Target, a bacterial endonuclease domain-containing protein: MFTHTERILWHELCGRRLAGLKFRRQYPVGPYIVDFFCAEKKLVIEIDGDSHVDDLEREAIRTEWLENQGFRVMRFTNREVNKLMTSVLDVIKE

Starting nanobody, numbered sequentially rather than by an antibody scheme: QVQLVESGGGLVQPGRSLRLSCAASGYLEYGYRMAWYRQAPGKQRELVASIKGPPLTLYADSVKGRFTISRDNGKNTVYLQMNSLKPEDTAVYYCNVKDLDYWGQGTQVTVSS

Modelled complex:
């Protein structure tokens, strides 16, 4: 299932459109299925929903696990992707 | 409950700089996303910049290269350094804690000859 925000970001990432990098979507990494994944950069991208504080502990545990495996984790909000797309893409390709 | 207080606005000439501050009362974890928005007369409020932790900063195209968002982790304060100000930057600036949907009361920035 794709949210609108996931769909517009995927449009920018698929087909090696961003700096020739290969991204996968809804990709399994250990016990988690991450929104976007680039093996070459060991990069996980997560689109945070409009969730509130009650998810912060679970997000921290998930992020810590992924980072302990050597992945870099980036989280963006729906608004950031929708309103700041150029900046989002710039930080992803760095 | 978190309260946000913006300060640092004022009247300046084009090409000058201002630094806005957003002080949070109450507890904010380092991981919370904070953002600056602005609203000019007759326009909708627009997202200007956001920060989550020290390394992840994002900017609107209209301010990239001129504005810098930063955060003092130990003091619950977020800054917006605004350089090379233009009349188009005239607006009320608001800070916001994205994850908690808290808003400050705003500070006026006016850039005029």
């Amino acid at each position: 299932m794709f949210t609108h925000t996931e769909r517009i970001l995927w449009h920018e990432l698929c087909g090696r459109r961003l700096a020739g990098l290969k991204f996968r979507r809804q990709y399994p990494v250990g016990p988690y299925i991450v929104d976007f994944f680039c093996a070459e950069k060991k990069l996980v991208i997560e689109i945070d929903g409009d969730s509130h504080v009650d998810d912060l502990e679970r997000e921290a545990i998930r992020t810590e696990w992924l980072e302990n495996q050597g992945f870099r984790v980036m989280r963006f909000t729906n608004r950031e992707v929708n309103k700041l797309m150029t900046s989002v893409l710039d930080v992803i390709k760095e | 409950q978190v309260q946000l207080v913006e300060s640092g606005g004022g009247l300046v000439q084009p090409g000058r700089s201002l630094r806005l501050s957003c002080a949070a009362s109450g507890y904010l974890e380092y991981g919370y996303r904070m953002a600056w928005y602005r609203q000019a007369p007759g326009k909708q409020r627009e997202l200007v910049a956001s920060i989550k932790g020290p390394p992840l900063t994002l900017y609107a195209d209209s301010v990239k290269g001129r504005f810098t968002i930063s955060r003092d982790n130990g003091k619950n304060t977020v800054y917006l350094q605004m350089n090379s100000l233009k009349p188009e930057d005239t607006a009320v600036y608001y800070c916001n804690v994205k994850d908690l949907d808290y808003w400050g009361q705003g500070t006026q920035v006016t850039v005029s000859s």

The site spans target strand residues D48 and M74 to T77, loop residues S51 and H52, and helical residues including R79, E80, L84 and T86 to V91. The binder's CDR2 covers a largely hydrophobic patch around F76, while its R33 and S50 meet the target's E80. Every structure here, and every gain, loss or tie, is a computational estimate rather than a measurement. Each mutant is built on the template, meaning the best design so far.

## Mutant 1: Y59→G

The short version for Y59→G: likely worse binding. This CDR2 residue hydrogen-bonds to target S87 through its backbone, and glycine keeps that bond. Binder K52 even gains a salt bridge to target E59, and binder L58 gains contact with L84. The contacts don't explain the drop, though glycine may leave the backbone too flexible.

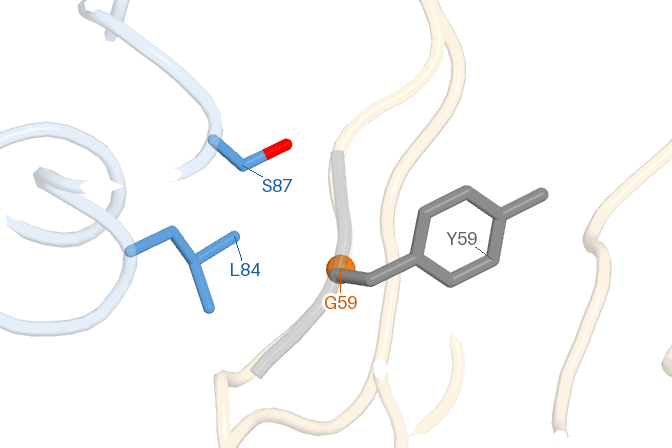
Y59→G near target L84 and S87, with the old side chain gray, the new one orange and target residues blue. Here and below, any dashes link polar atoms that lie close in one sampled model; the text goes by what most predictions agree on, which may be fewer bonds.

## Mutant 2: S50→N

Computationally, the binder carrying S50→N compares very unfavorably with the template. Serine in CDR2 hydrogen-bonds to target E80, whereas the mutant has no reliable pose. Asparagine can donate hydrogen bonds too, so its extra size may be the problem.

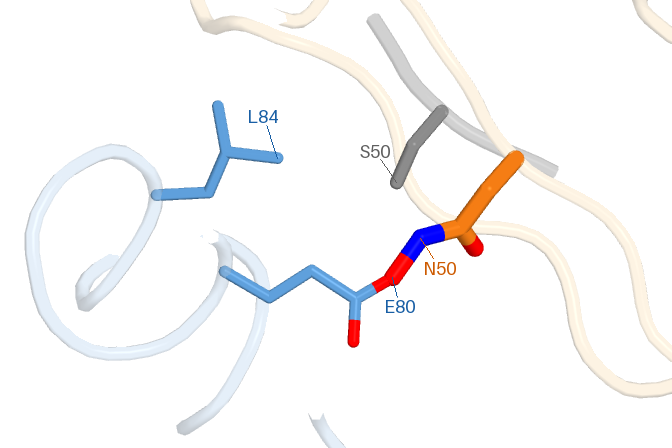
S50→N beside target E80 and L84.

## Mutant 3: S50→R/L56→E/K98→Y

Modelling S50→R/L56→E/K98→Y suggests much poorer binding, with no convincing complex. The swaps replace the serine bonded to E80, put a charge where leucine rests on target F76 and V91, and change the CDR3 lysine lying against T77. Any of them could be responsible.

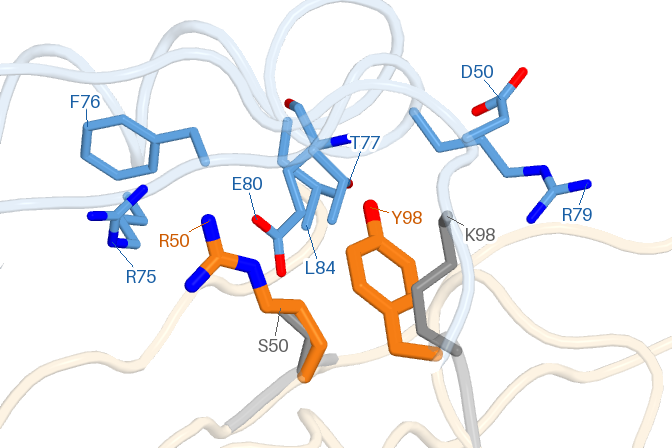
K98→Y and S50→R overlaid on the template's pose, near target R75 to T77, R79 and E80.

## Mutant 4: Y59→F/K98→R/L100→M

The predicted affinity of Y59→F/K98→R/L100→M comes out far behind the template's. The swaps look conservative: phenylalanine can still offer its backbone to S87, arginine keeps the charge beside T77, and CDR3's L100 has no stable target contact to lose. Yet no dependable pose emerges, and the old contacts don't say why.

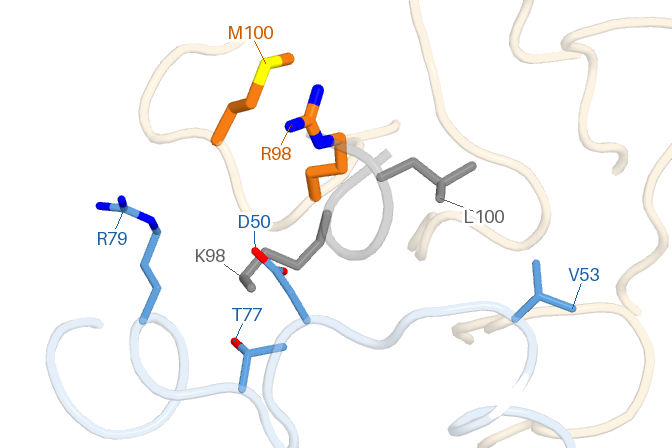
K98→R and L100→M with target D50, V53, T77 and R79.

## Mutant 5: L58→D

With L58→D introduced, modelled affinity falls sharply and the pose becomes uncertain. This CDR2 leucine nestles among target F76, E80, S87, V88 and V91. Aspartate probably fails to fill that mostly nonpolar space, and it brings a negative charge close to E80.

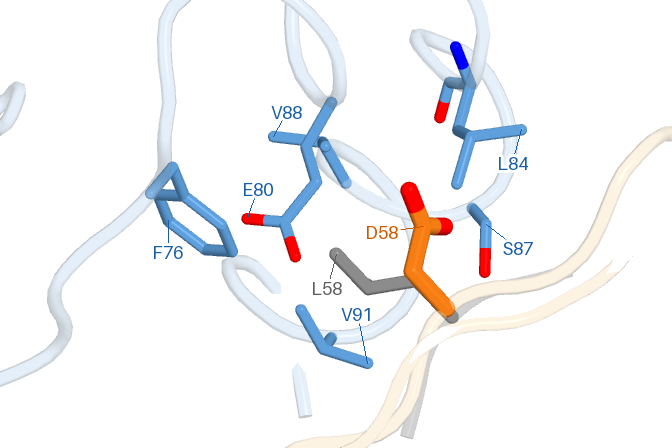
L58→D overlaid on the template's pose, among target F76, E80, L84, S87, V88 and V91.

## Mutant 6: Y32→H/S50→E/L58→D

What Y32→H/S50→E/L58→D produces is far weaker predicted binding, without a trustworthy pose. CDR1 loses the tyrosine that lies against the target's L56, and both new acids would face E80. L58→D is very costly alone, so this says little about the other swaps.

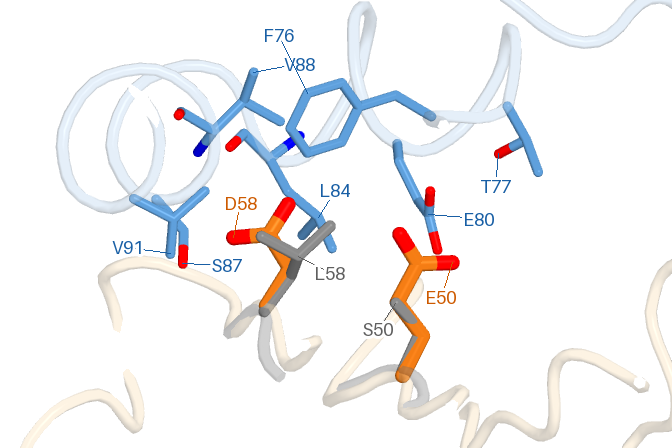
L58→D and S50→E overlaid on the template's pose, near target F76, E80 and V88.

## Mutant 7: L100→N

The short version for L100→N: likely much worse binding. The mutant cannot be placed reliably, although the leucine has no lasting target contact. Interface contacts don't account for this, but the leucine might help hold CDR3 in shape.

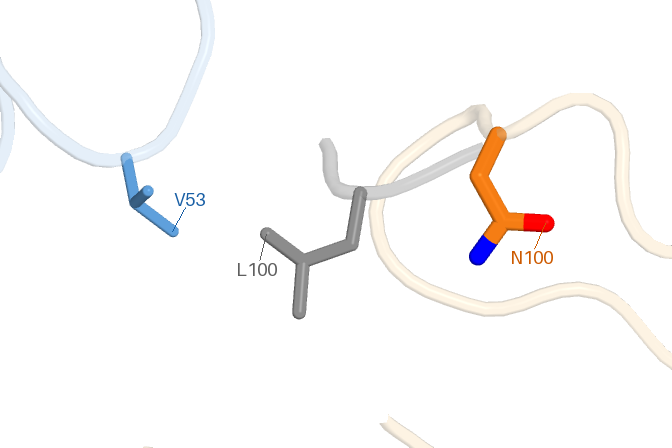
L100→N overlaid on the template's pose, near target V53.

## Mutant 8: L58→S

Computationally, the binder carrying L58→S fares far worse than the template and has no settled pose. Serine is uncharged, so aspartate's charge is probably only part of the story here. Losing leucine's nonpolar bulk against F76, V88 and V91 fits both results.

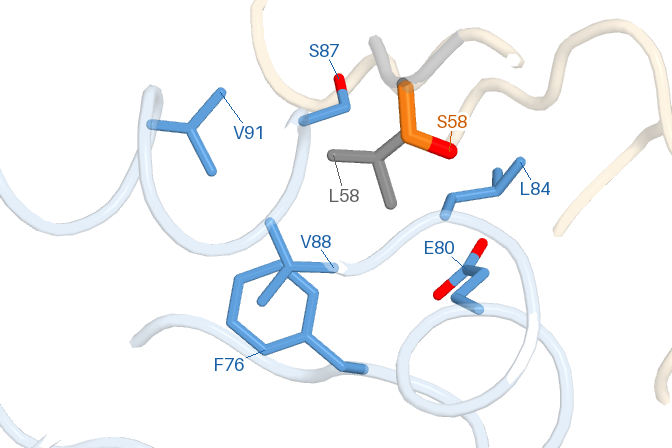
L58→S overlaid on the template's pose, facing target F76, V88 and V91.

## Mutant 9: S50→N/L56→S/T57→I

Modelling S50→N/L56→S/T57→I points to much poorer binding, with no credible pose. Serine removes the leucine covering F76 and V91, and isoleucine replaces a CDR2 threonine that only grazes S87 and V91. Since S50→N does comparable damage alone, neither can be judged separately.

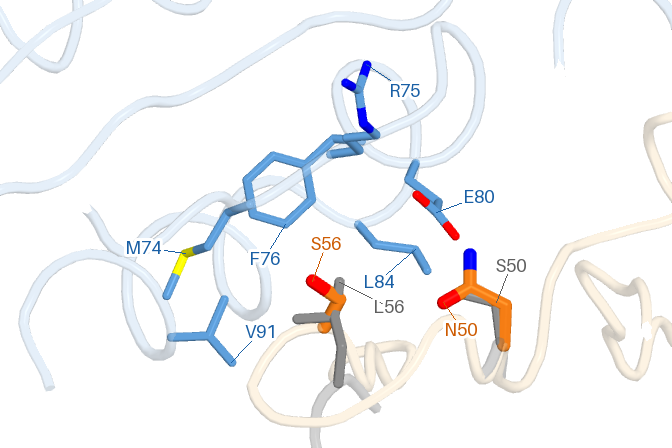
L56→S and S50→N overlaid on the template's pose, near target M74, F76, E80 and V91.

## Mutant 10: L58→V

Set against the template, L58→V comes out far behind in predicted affinity, and its placement is unreliable. Valine is hydrophobic, but it is shorter and branches next to the backbone. Apparently this position needs leucine's reach and shape to meet F76 and V88.

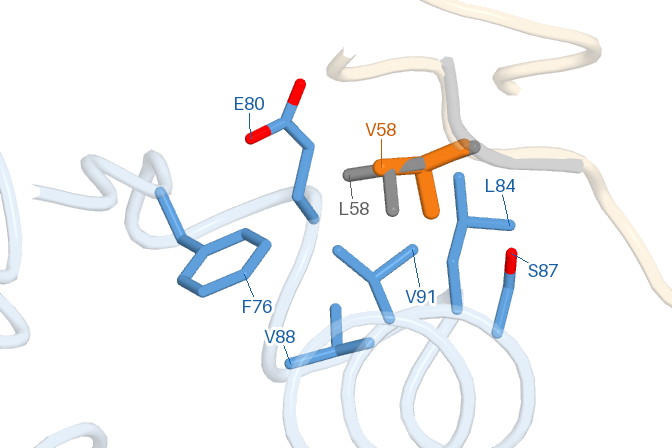
L58→V among target F76, E80, L84, S87, V88 and V91.

## Mutant 11: L58→G

With L58→G introduced, expected affinity drops steeply, and no well-defined complex forms. Glycine leaves no side chain to fill the space between F76, V88 and V91, consistent with the other swaps here.

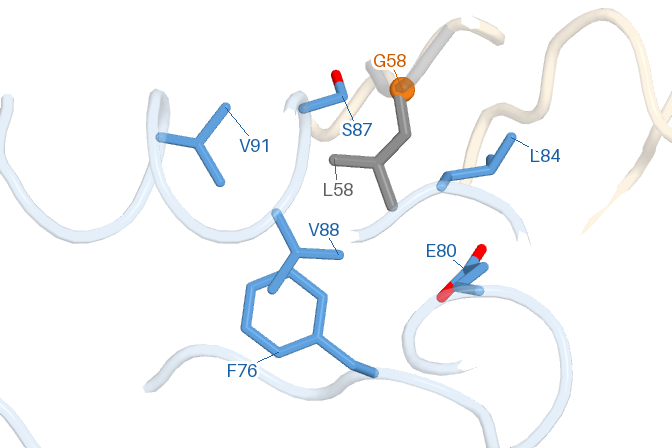
L58→G overlaid on the template's pose, facing target F76, V88 and V91.

## Mutant 12: R33→L

What R33→L produces is tighter predicted binding. The CDR1 arginine makes a salt bridge with E80, hydrogen-bonds to the backbone of target R75 and rests on T77, while leucine only brushes T77 and E80.

However, binder K52, previously sitting near the like charge of R75, now takes over both the backbone bond and the salt bridge. The gain may come from easing a crowd of positive charges while keeping those polar partners satisfied. This mutant becomes the template.

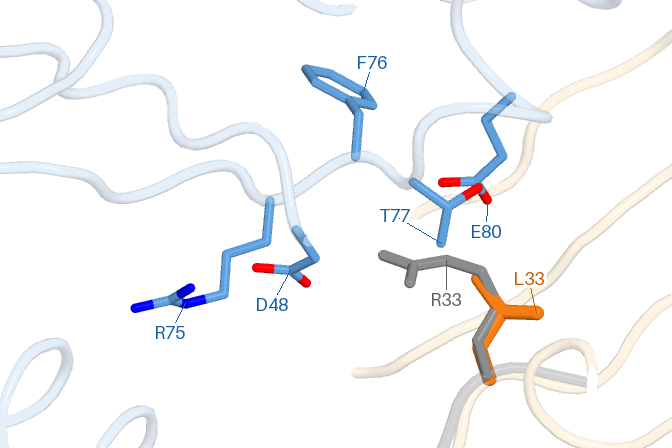
R33→L near target D48, R75, F76, T77 and E80.

## Mutant 13: T57→D

The short version for T57→D: likely much worse binding. Aspartate makes the same glancing contacts with S87 and V91 as threonine, but the binder shifts on the target. Those contacts don't explain the loss, though a charge between binder L56 and L58 might unsettle the segment that presents them.

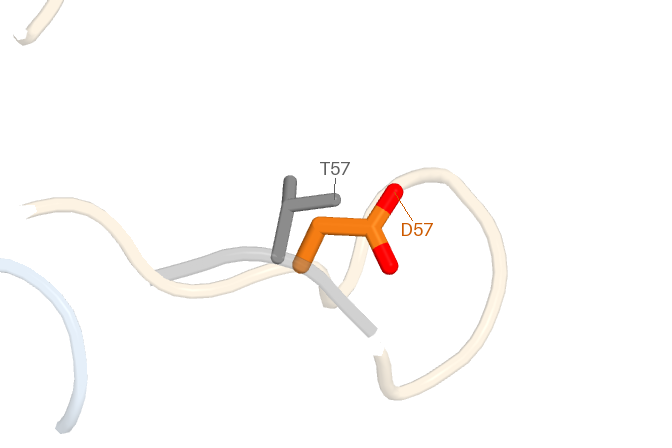
T57→D, with no target residue close enough to be drawn.

## Mutant 14: L33→R/K52→D/K98→T

Computationally, the binder carrying L33→R/K52→D/K98→T compares favorably with the template. The restored R33 reclaims E80 and the R75 backbone from position 52, lies on T77, and adds a salt bridge to target D48. D52 only skims R75. T98 gives up the bonds that lysine makes in the template to target S51 and E59, keeping light contact with S51 and T77.

Removing the lysines plausibly lets arginine work without competing positive charges, and D52 suits R75 electrostatically. No swap is isolated, so they share the credit, and this becomes the template.

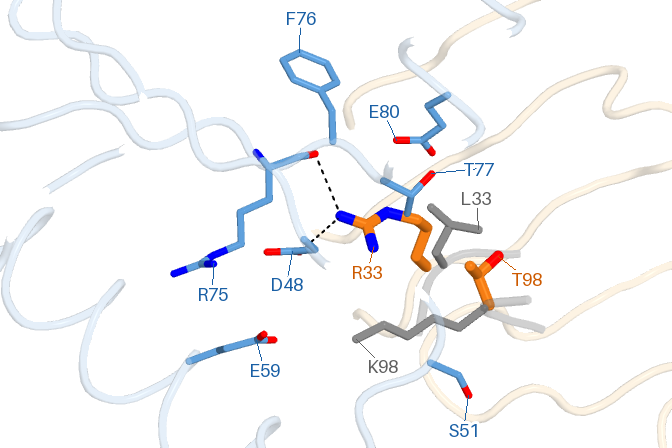
L33→R and K98→T with target D48, S51, E59, R75, T77 and E80.

## Mutant 15: T98→D

Modelling T98→D suggests poorer binding. Threonine's light touch on S51 and T77 disappears, and R33 loses its salt bridge to D48. Binder D99 gains one to target R79, and R33 now lies against E80, but evidently these don't compensate. The new acid may draw R33 away from D48.

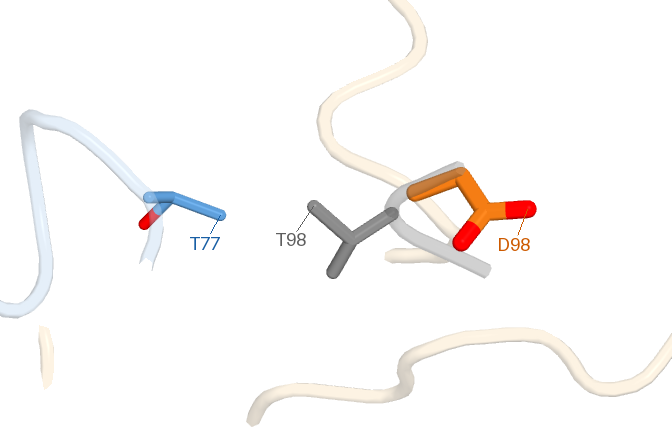
T98→D near target T77.

## Mutant 16: Y59→V

The predicted affinity of Y59→V comes out about even with the template's. The backbone bond to S87 survives, and binder L58 picks up contact with L84. The aromatic ring seems dispensable, with valine perhaps restraining the backbone in a way glycine cannot. The template stays unchanged.

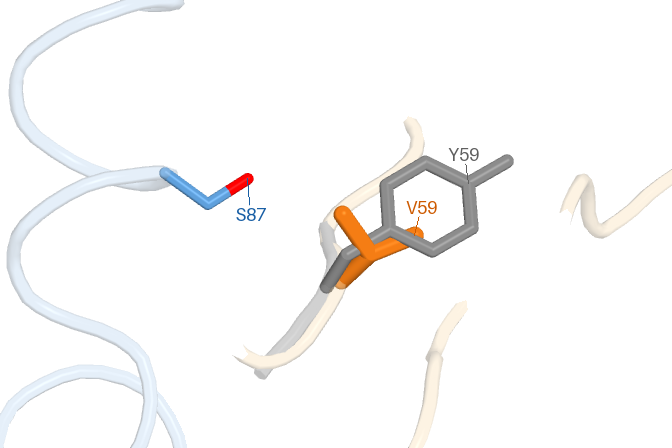
Y59→V beside target S87.

## What this target wants

The best design is mutant 14, which differs from the start only by K52→D/K98→T. It is predicted to bind far better than the start, with a confidently modelled interface.

Its sequence: QVQLVESGGGLVQPGRSLRLSCAASGYLEYGYRMAWYRQAPGKQRELVASIDGPPLTLYADSVKGRFTISRDNGKNTVYLQMNSLKPEDTAVYYCNVTDLDYWGQGTQVTVSS

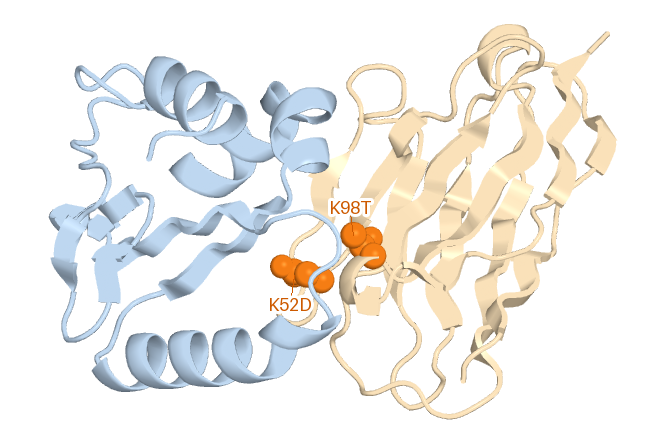
The final complex, with the target pale blue, the binder pale orange and side chains that differ from the start as orange spheres.

The predictions favor leucine at binder position 58, filling the patch around target F76, V88 and V91. Binder L56 covers the same patch, though it is never swapped alone. They also favor a small hydrogen-bond donor at 50 for E80, and a positive side chain reaching both E80 and the R75 backbone, best supplied by R33 alongside D52 and T98.

Position 59 binds S87 through its backbone and accepts tyrosine or valine. The framework completes the modelled interface, untested by swaps: binder Y37 and L47 meet target R79, with L47 also on E80 and L84, while D61 bonds to T86 and K64 pairs with D90.

The predictions argue against shorter or polar residues at 58, asparagine at 50, glycine at 59, aspartate at 57 or 98, and keeping both lysines alongside R33. They also favor leaving L100 alone, since even a residue with little target contact can matter.